How could a binder cover exposed aromatic rings and methionines while also satisfying the acids, amides and backbone groups among them? That was the problem posed by this site on a DinB-like domain-containing protein from Spirochaetota.

The target's sequence was: MAKKSGMRELLAYQLAGHGAHISFAAAVKDFPLELAGRRVPHLEHTAWGLVYHLRIAQWDMLEYARGGEHESLPYPSGYWPKTDGPRDAQEWEQAVRGFGRDLKALQRMVLDPQRDLYAPLRPDSDWSLLQQATMVLDHNAYHVGQLVDLRMLLEVPVRDW

The starting binder was this nanobody: QVQLQESGGGLVQAGGSLRLSCATSTHLSHIFHVAWFRQAPGKEREFVAVLLLFNPATDYANSVKNRFTISRDNAKNTVYLQMNSLKPEDTAVYYCAAALHFFDSVRESDFDNWGQGTQVTVSS

This is the structural model for those sequences.
């Protein structure tokens, strides 16, 4: 009988973008920066809004799960950018790279057998690493889906996925 | 469905303090956001403060920043609003509201579970 993947391996696999939708990396690949701040009618967020938000929300959830000193930003105002687009290409690239680094860190944390998936993350929290990892999965899927649709509306659809 | 019950309102002199309580009918771990809104007579209901429960983070309306503090007690399934340095313009009915889903914002429409409200009156 073939051995089934455990909970840790399933979580890490799906965090890597092996679920019912494409990864964040695929969704931002080759995105034309001049459109990053473009508003689309009836949509609340620009591509920069979504990339910034994905970066910051994942960072916050990861740092909370690490268990050290961590101060969350004002929610929700600090989790959205103040401008429609990035200041420059460097700000965009830093957000994209930061998302990728933090995602890999969360995958390693989930795969670490020394971490109890079910224990509370902090003394005053009912939230476990399992709940945090699944929240990151859920949140990333939601906003990556918005990015994919936004790219279609901007006529720069995702390619090579 | 979550039942919410506010308490702790009353009459207080300007400069005074009150602590409002929002007791929930379920464990706070089942709730993503709890927020306080307020409505003065003849005005629209406005945002006061929000607490994100699973990954504690807060925000405040500018008019109450540094005077009000939102907090929680998981053992009592209760969220608090500590109101210090109260002003007559803080006079309103205060409502707590809960969201069982994660939202991008703190719009009134994002909350579908509301308490009945508690009156706060600040005399000059």
């Amino acid at each position: 009988m073939a051995k089934k993947s455990g909970m840790r391996e399933l979580l890490a696999y799906q965090l890597a973008g092996h679920g019912a939708h494409i990864s964040f990396a695929a969704a931002v690949k080759d995105f034309p920066l001049e459109l990053a701040g473009r508003r689309v009618p009836h949509l609340e967020h620009t591509a920069w809004g979504l990339v910034y938000h994905l970066r910051i929300a994942q960072w916050d959830m990861l740092e909370y799960a690490r268990g050290g000193e961590h101060e969350s930003l004002p929610y929700p105002s600090g989790y959205w950018p103040k401008t429609d687009g990035p200041r420059d290409a460097q700000e965009w690239e830093q957000a994209v790279r930061g998302f990728g680094r933090d995602l890999k860190a969360l995958q390693r944390m989930v795969l670490d057998p020394q971490r109890d998936l079910y224990a509370p993350l902090r003394p005053d929290s009912d939230w476990s690493l399992l709940q945090q990892a699944t929240m990151v999965l859920d949140h990333n899927a939601y906003h990556v889906g918005q990015l994919v649709d936004l790219r279609m509306l901007l006529e720069v659809p995702v390619r090579d996925w | 469905q979550v039942q919410l019950q506010e308490s702790g309102g009353g009459l207080v002199q300007a400069g005074g303090s009150l602590r409002l309580s929002c007791a929930t009918s379920t464990h706070l771990s089942h709730i993503f956001h709890v927020a306080w809104f307020r409505q003065a007579p003849g005005k629209e209901r406005e945002f006061v403060a929000v607490l994100l429960l699973f990954n504690p983070a807060t925000d405040y309306a500018n008019s109450v920043k540094n005077r009000f503090t939102i907090s929680r007690d998981n053992a009592k399934n209760t969220v608090y609003l500590q109101m210090n340095s109260l002003k007559p313009e803080d006079t309103a009915v205060y409502y707590c509201a809960a969201a069982l889903h994660f939202f991008d914002s703190v719009r009134e429409s994002d909350f579908d579970n509301w308490g009945q409200g508690t009156q706060v009156t600040v005399s000059s």

All structures and effects on binding were computed, not measured, and may be mistaken. Numbering ran sequentially along each chain, without an antibody scheme. Every change was made to the binder, starting from the best design so far, the incumbent.

The first design combined V50->I, P56->Y and F102->Y. V50 had grazed target Y75 and P76, P56 had met target Y64 and S72, and F102 had rested against target Y75 and H139. It ranked far lower, and no reliable pose emerged. All three side chains grew, so crowding was one possible cause.

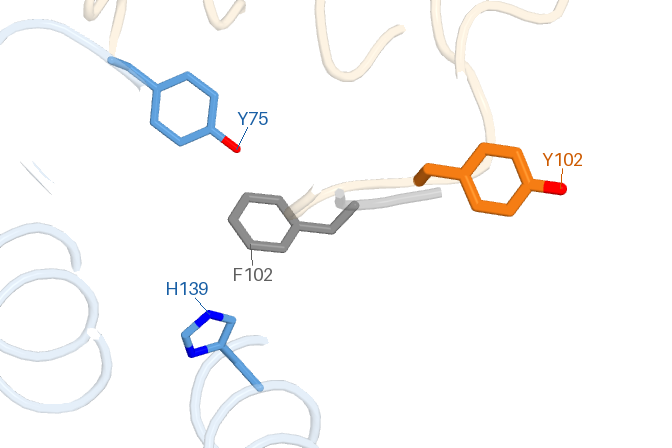
F102->Y beside target Y75 and H139, with the old side chain gray, the new one orange and target residues blue. In every panel, a dashed line is a polar contact in that particular model; some don't hold up in repeat predictions, and the text doesn't count them.

Next came H33->L in CDR1, with F54->N and N55->T in CDR2. H33 had touched target Y75, F54 had covered target M61, W127 and M135, and N55 had hydrogen-bonded to target D60 and Q132. The set was predicted to improve binding and became the incumbent. L33 stayed on Y75 and T55 kept the bond to D60, while N54 lay against W127 and bonded to Q132 through both side chain and backbone. Pairing amide with amide may have outweighed the lost aromatic packing, though no change was isolated.

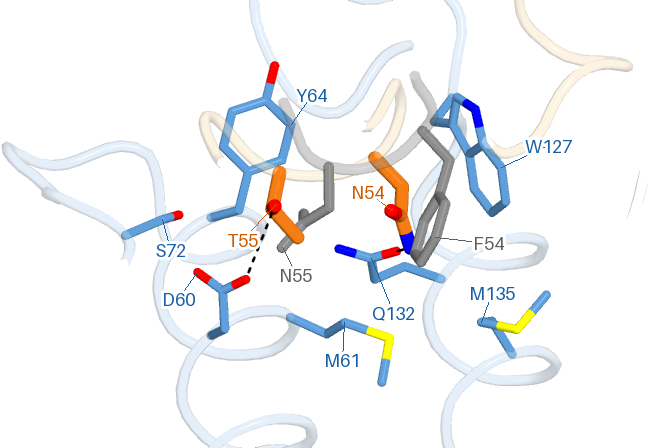
F54->N and N55->T among target D60, M61, W127, Q132 and M135.

N54->F was then paired with D104->H in CDR3. N54 had held target Q132, and D104 had bonded to target H45 and W80, near the like charge of target E44. These changes were expected to hurt. H104 reached target H53 and H143, and F54 recovered its hydrophobic contacts but kept only the backbone bond to Q132. Losing the amide pairing was a plausible cost.

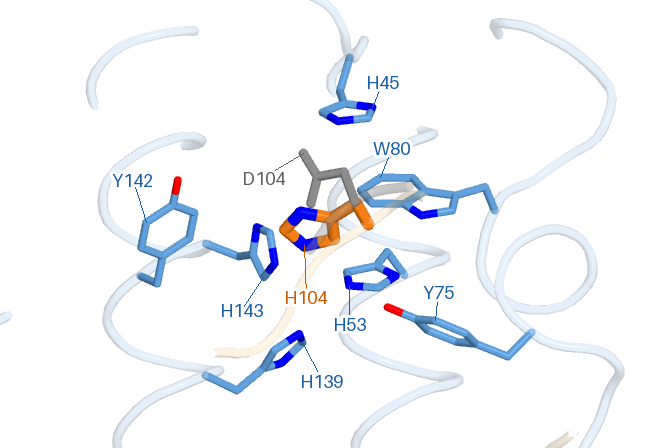
D104->H near target H45, H53, W80 and H143.

Another design carried V50->R, L52->I and R107->Y. V50 had brushed target Y75, L52 had leaned on it, and R107 had no lasting partner. Binding was predicted to be severely impaired, and the nanobody could not be placed with confidence. A long, charged arginine or a beta-branched isoleucine may have disrupted the surface that received Y75.

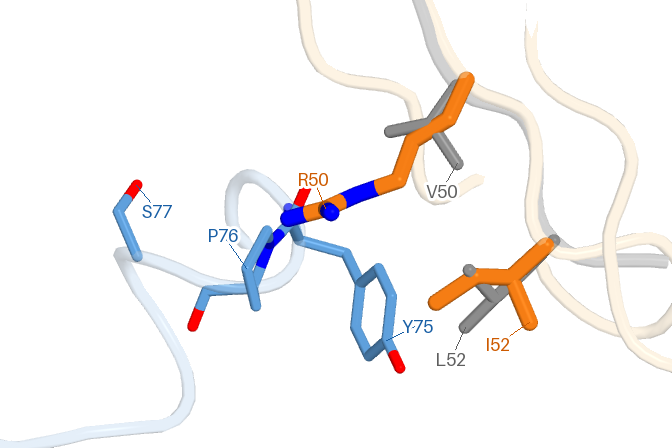
V50->R and L52->I laid onto the incumbent's pose, beside target Y75, P76 and S77.

N54->Y and T55->I replaced the hydrogen-bond partners of target Q132 and D60, respectively. The pair ranked lower. Y54 packed against target M61, W127 and M135, and I55 against target D60, M61 and Y64, but their hydrogen bonds were gone. Covering polar groups without satisfying them probably carried a penalty.

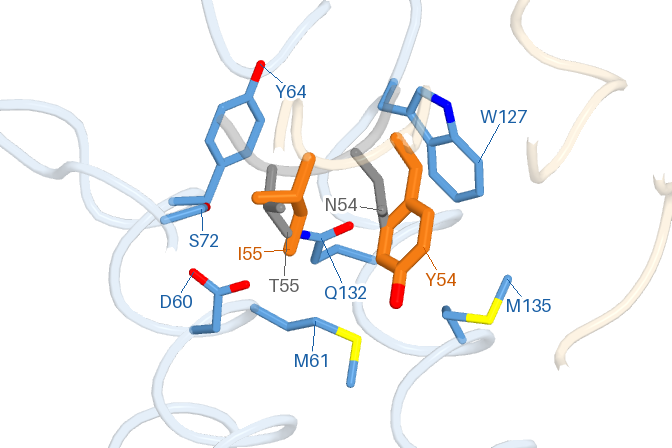
N54->Y and T55->I among target D60, M61, Y64, W127 and Q132.

F103->I altered a residue whose backbone had bonded to target Y75. The ranking was essentially unchanged, and the incumbent stayed. I103 kept that bond, although binder F32 lost touch with target W127. A contact made through the backbone apparently did not require the ring.

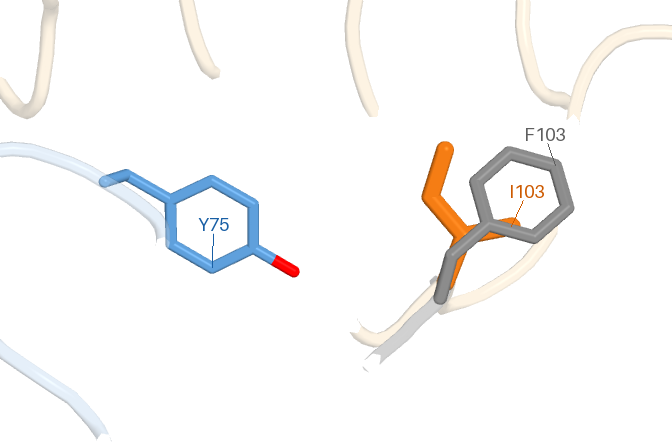
F103->I beside target Y75.

H27->K, L52->F and P56->N came together. H27 had touched target D126, L52 target Y75, and P56 target Y64 and H70. The combination was expected to hurt badly, and it gave no dependable pose. Removing proline may have loosened CDR2, or phenylalanine may have crowded Y75, but there were no contacts to judge by.

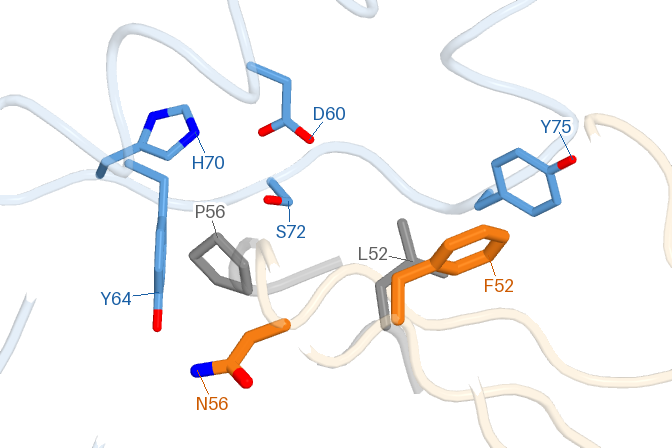
P56->N and L52->F with target Y64, H70, S72 and Y75.

L100->N changed a CDR3 residue that had no persistent contact with the target. This design ranked higher and took over as incumbent. N100 made no persistent contact either, so the interface did not explain the gain. An effect on the loop's own shape or solvation was possible.

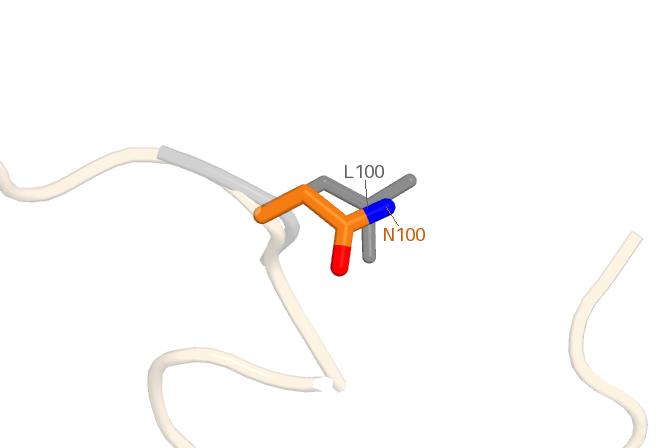
L100->N, with no target residue close enough to be drawn.

S105->T added a methyl group to a CDR3 residue that had only skimmed target P76. Predicted binding hardly moved, and serine was retained. Threonine skimmed P76 too, suggesting that this position lay at the margin of the interface.

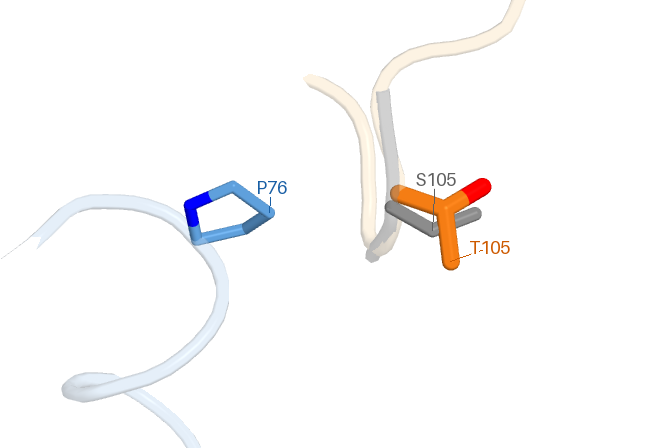
S105->T beside target P76.

The next design combined L33->I, L53->Q and D104->Q. L33 had pressed on target Y75, L53 had grazed target S125 and W127, and D104 had met target H45 and W80 close to E44. It was predicted to impair binding. Yet I33 kept Y75, Q53 bonded to S125, and Q104 replaced the repulsion from E44 with a hydrogen bond. Losses elsewhere, including the backbone bond from binder A57 to target S72, may have outweighed those gains.

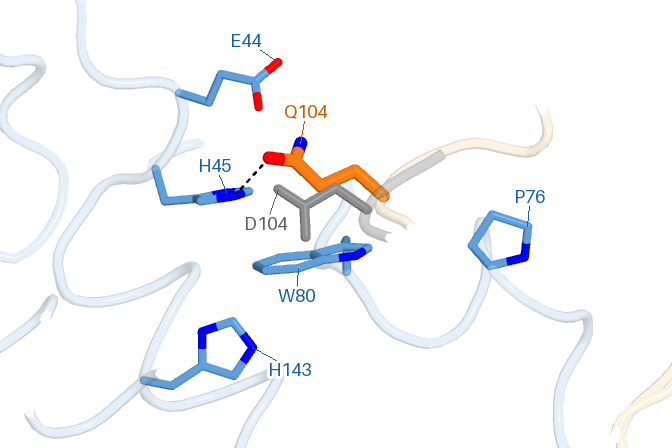
D104->Q near target E44, H45 and W80.

L53->V was tried with D59->Y. L53 had lain at the edge of target S125 and W127, while D59 had touched target P74 and Y75 and bonded to S77. The result ranked far below the incumbent. The pose shifted, with Y59 bonding to target D60 and settling against target S72, Y75 and Y79, while V53 had no steady partner. Binder L33 and L52 both lost Y75, so the new ring may have gained its contacts at their expense.

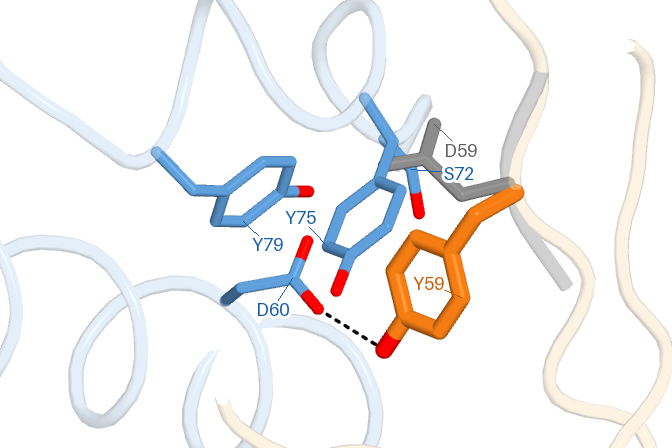
D59->Y near target D60, S72, Y75 and Y79, with the old binder laid onto the new pose.

L33->H and N54->Q altered one residue on target Y75 and another on target W127 and Q132. Together they were expected to hurt greatly. H33 still met Y75, but Q54 kept only W127 and lost its bonds to Q132. An amide one methylene longer may have fitted poorly, although the histidine could have shared the blame.

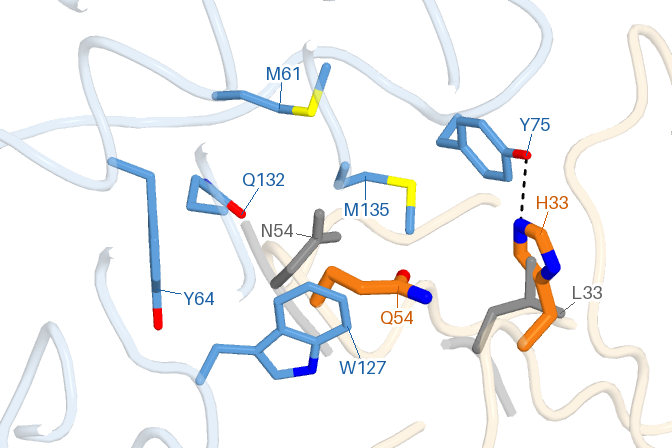
N54->Q and L33->H with target Y75, W127 and Q132.

Then came F32->L in CDR1 and T58->K in CDR2. F32 had lain against target W127 and M135, and T58 had paired backbone to backbone with target Y75. The changes were expected to help, and both were carried forward. L32 and K58 preserved the same contacts, leaving the gain unexplained. Perhaps leucine fitted more easily, or lysine suited a site bearing several acids.

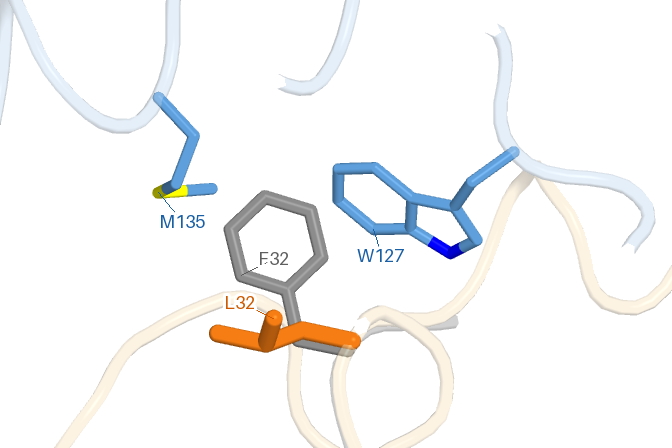
F32->L beside target W127 and M135.

S29->N was combined with D59->Y. In CDR1, S29 had touched target D126 and W127, with a backbone bond to Q131, while D59 had rested on target P74. This design ranked lower. N29 added hydrogen bonds to D126 and Q131, and Y59 reached target Y75, but binder V50 lost that ring. Disturbed packing around Y75 may have mattered more than the added bonds.

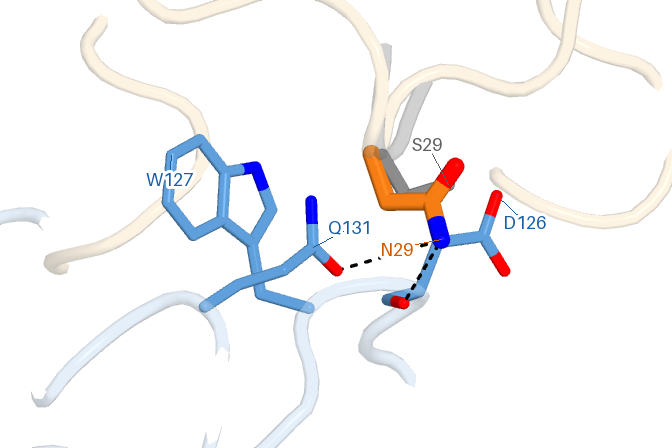
S29->N beside target D126, W127 and Q131.

D59->A, F103->G and S105->K were made together. D59 had touched target P74, F103 had both packed against and bonded to target Y75, and S105 had brushed target P76. The prediction was for impaired binding. A59 moved onto Y75, K105 remained marginal, and G103 kept only the backbone bond. Binder V106 gained Y75 as V50 lost it. Glycine's flexibility or the missing aspartate could have been responsible.

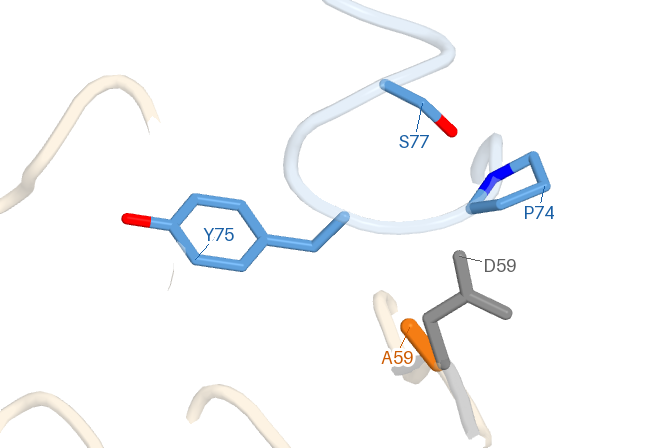
D59->A near target P74, Y75 and S77.

The best design overall therefore carried F32->L, H33->L, F54->N, N55->T, T58->K and L100->N. It ranked far higher than the start, and its interface was predicted with confidence.

Its sequence was: QVQLQESGGGLVQAGGSLRLSCATSTHLSHILLVAWFRQAPGKEREFVAVLLLNTPAKDYANSVKNRFTISRDNAKNTVYLQMNSLKPEDTAVYYCAAANHFFDSVRESDFDNWGQGTQVTVSS

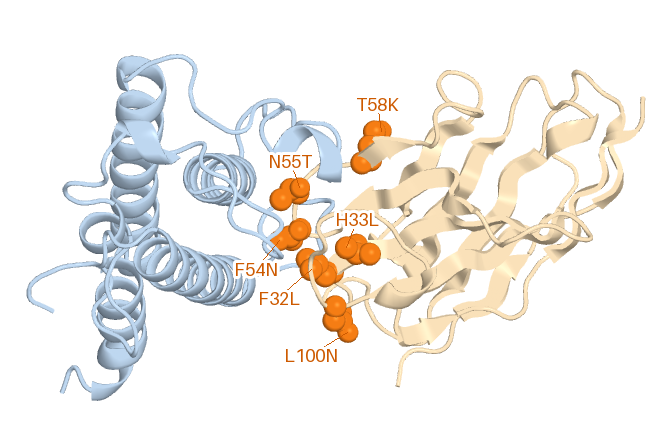
The final complex, with the target pale blue, the binder pale orange and side chains that differ from the start as orange spheres.

What did this target want from a binder? The predictions favored a hydrophobic seat for target Y75, built from binder V50, L33, L52, F102 and F103 and secured by backbone bonds from positions 58 and 103. They favored short polar side chains in CDR2, with N54 bonding to target Q132 and T55 to target D60. Around these, binder L32 covered target W127 and M135, P56 met target Y64, and D104 engaged target H45 and W80. Away from the interface, asparagine was preferred to leucine at binder position 100.

The predictions argued against larger residues at binder position 54 and against replacing V50, L52, P56, D59 or D104, although each of those warnings came from combined changes. Extra hydrogen bonds did not pay off in designs that also gave up established contacts.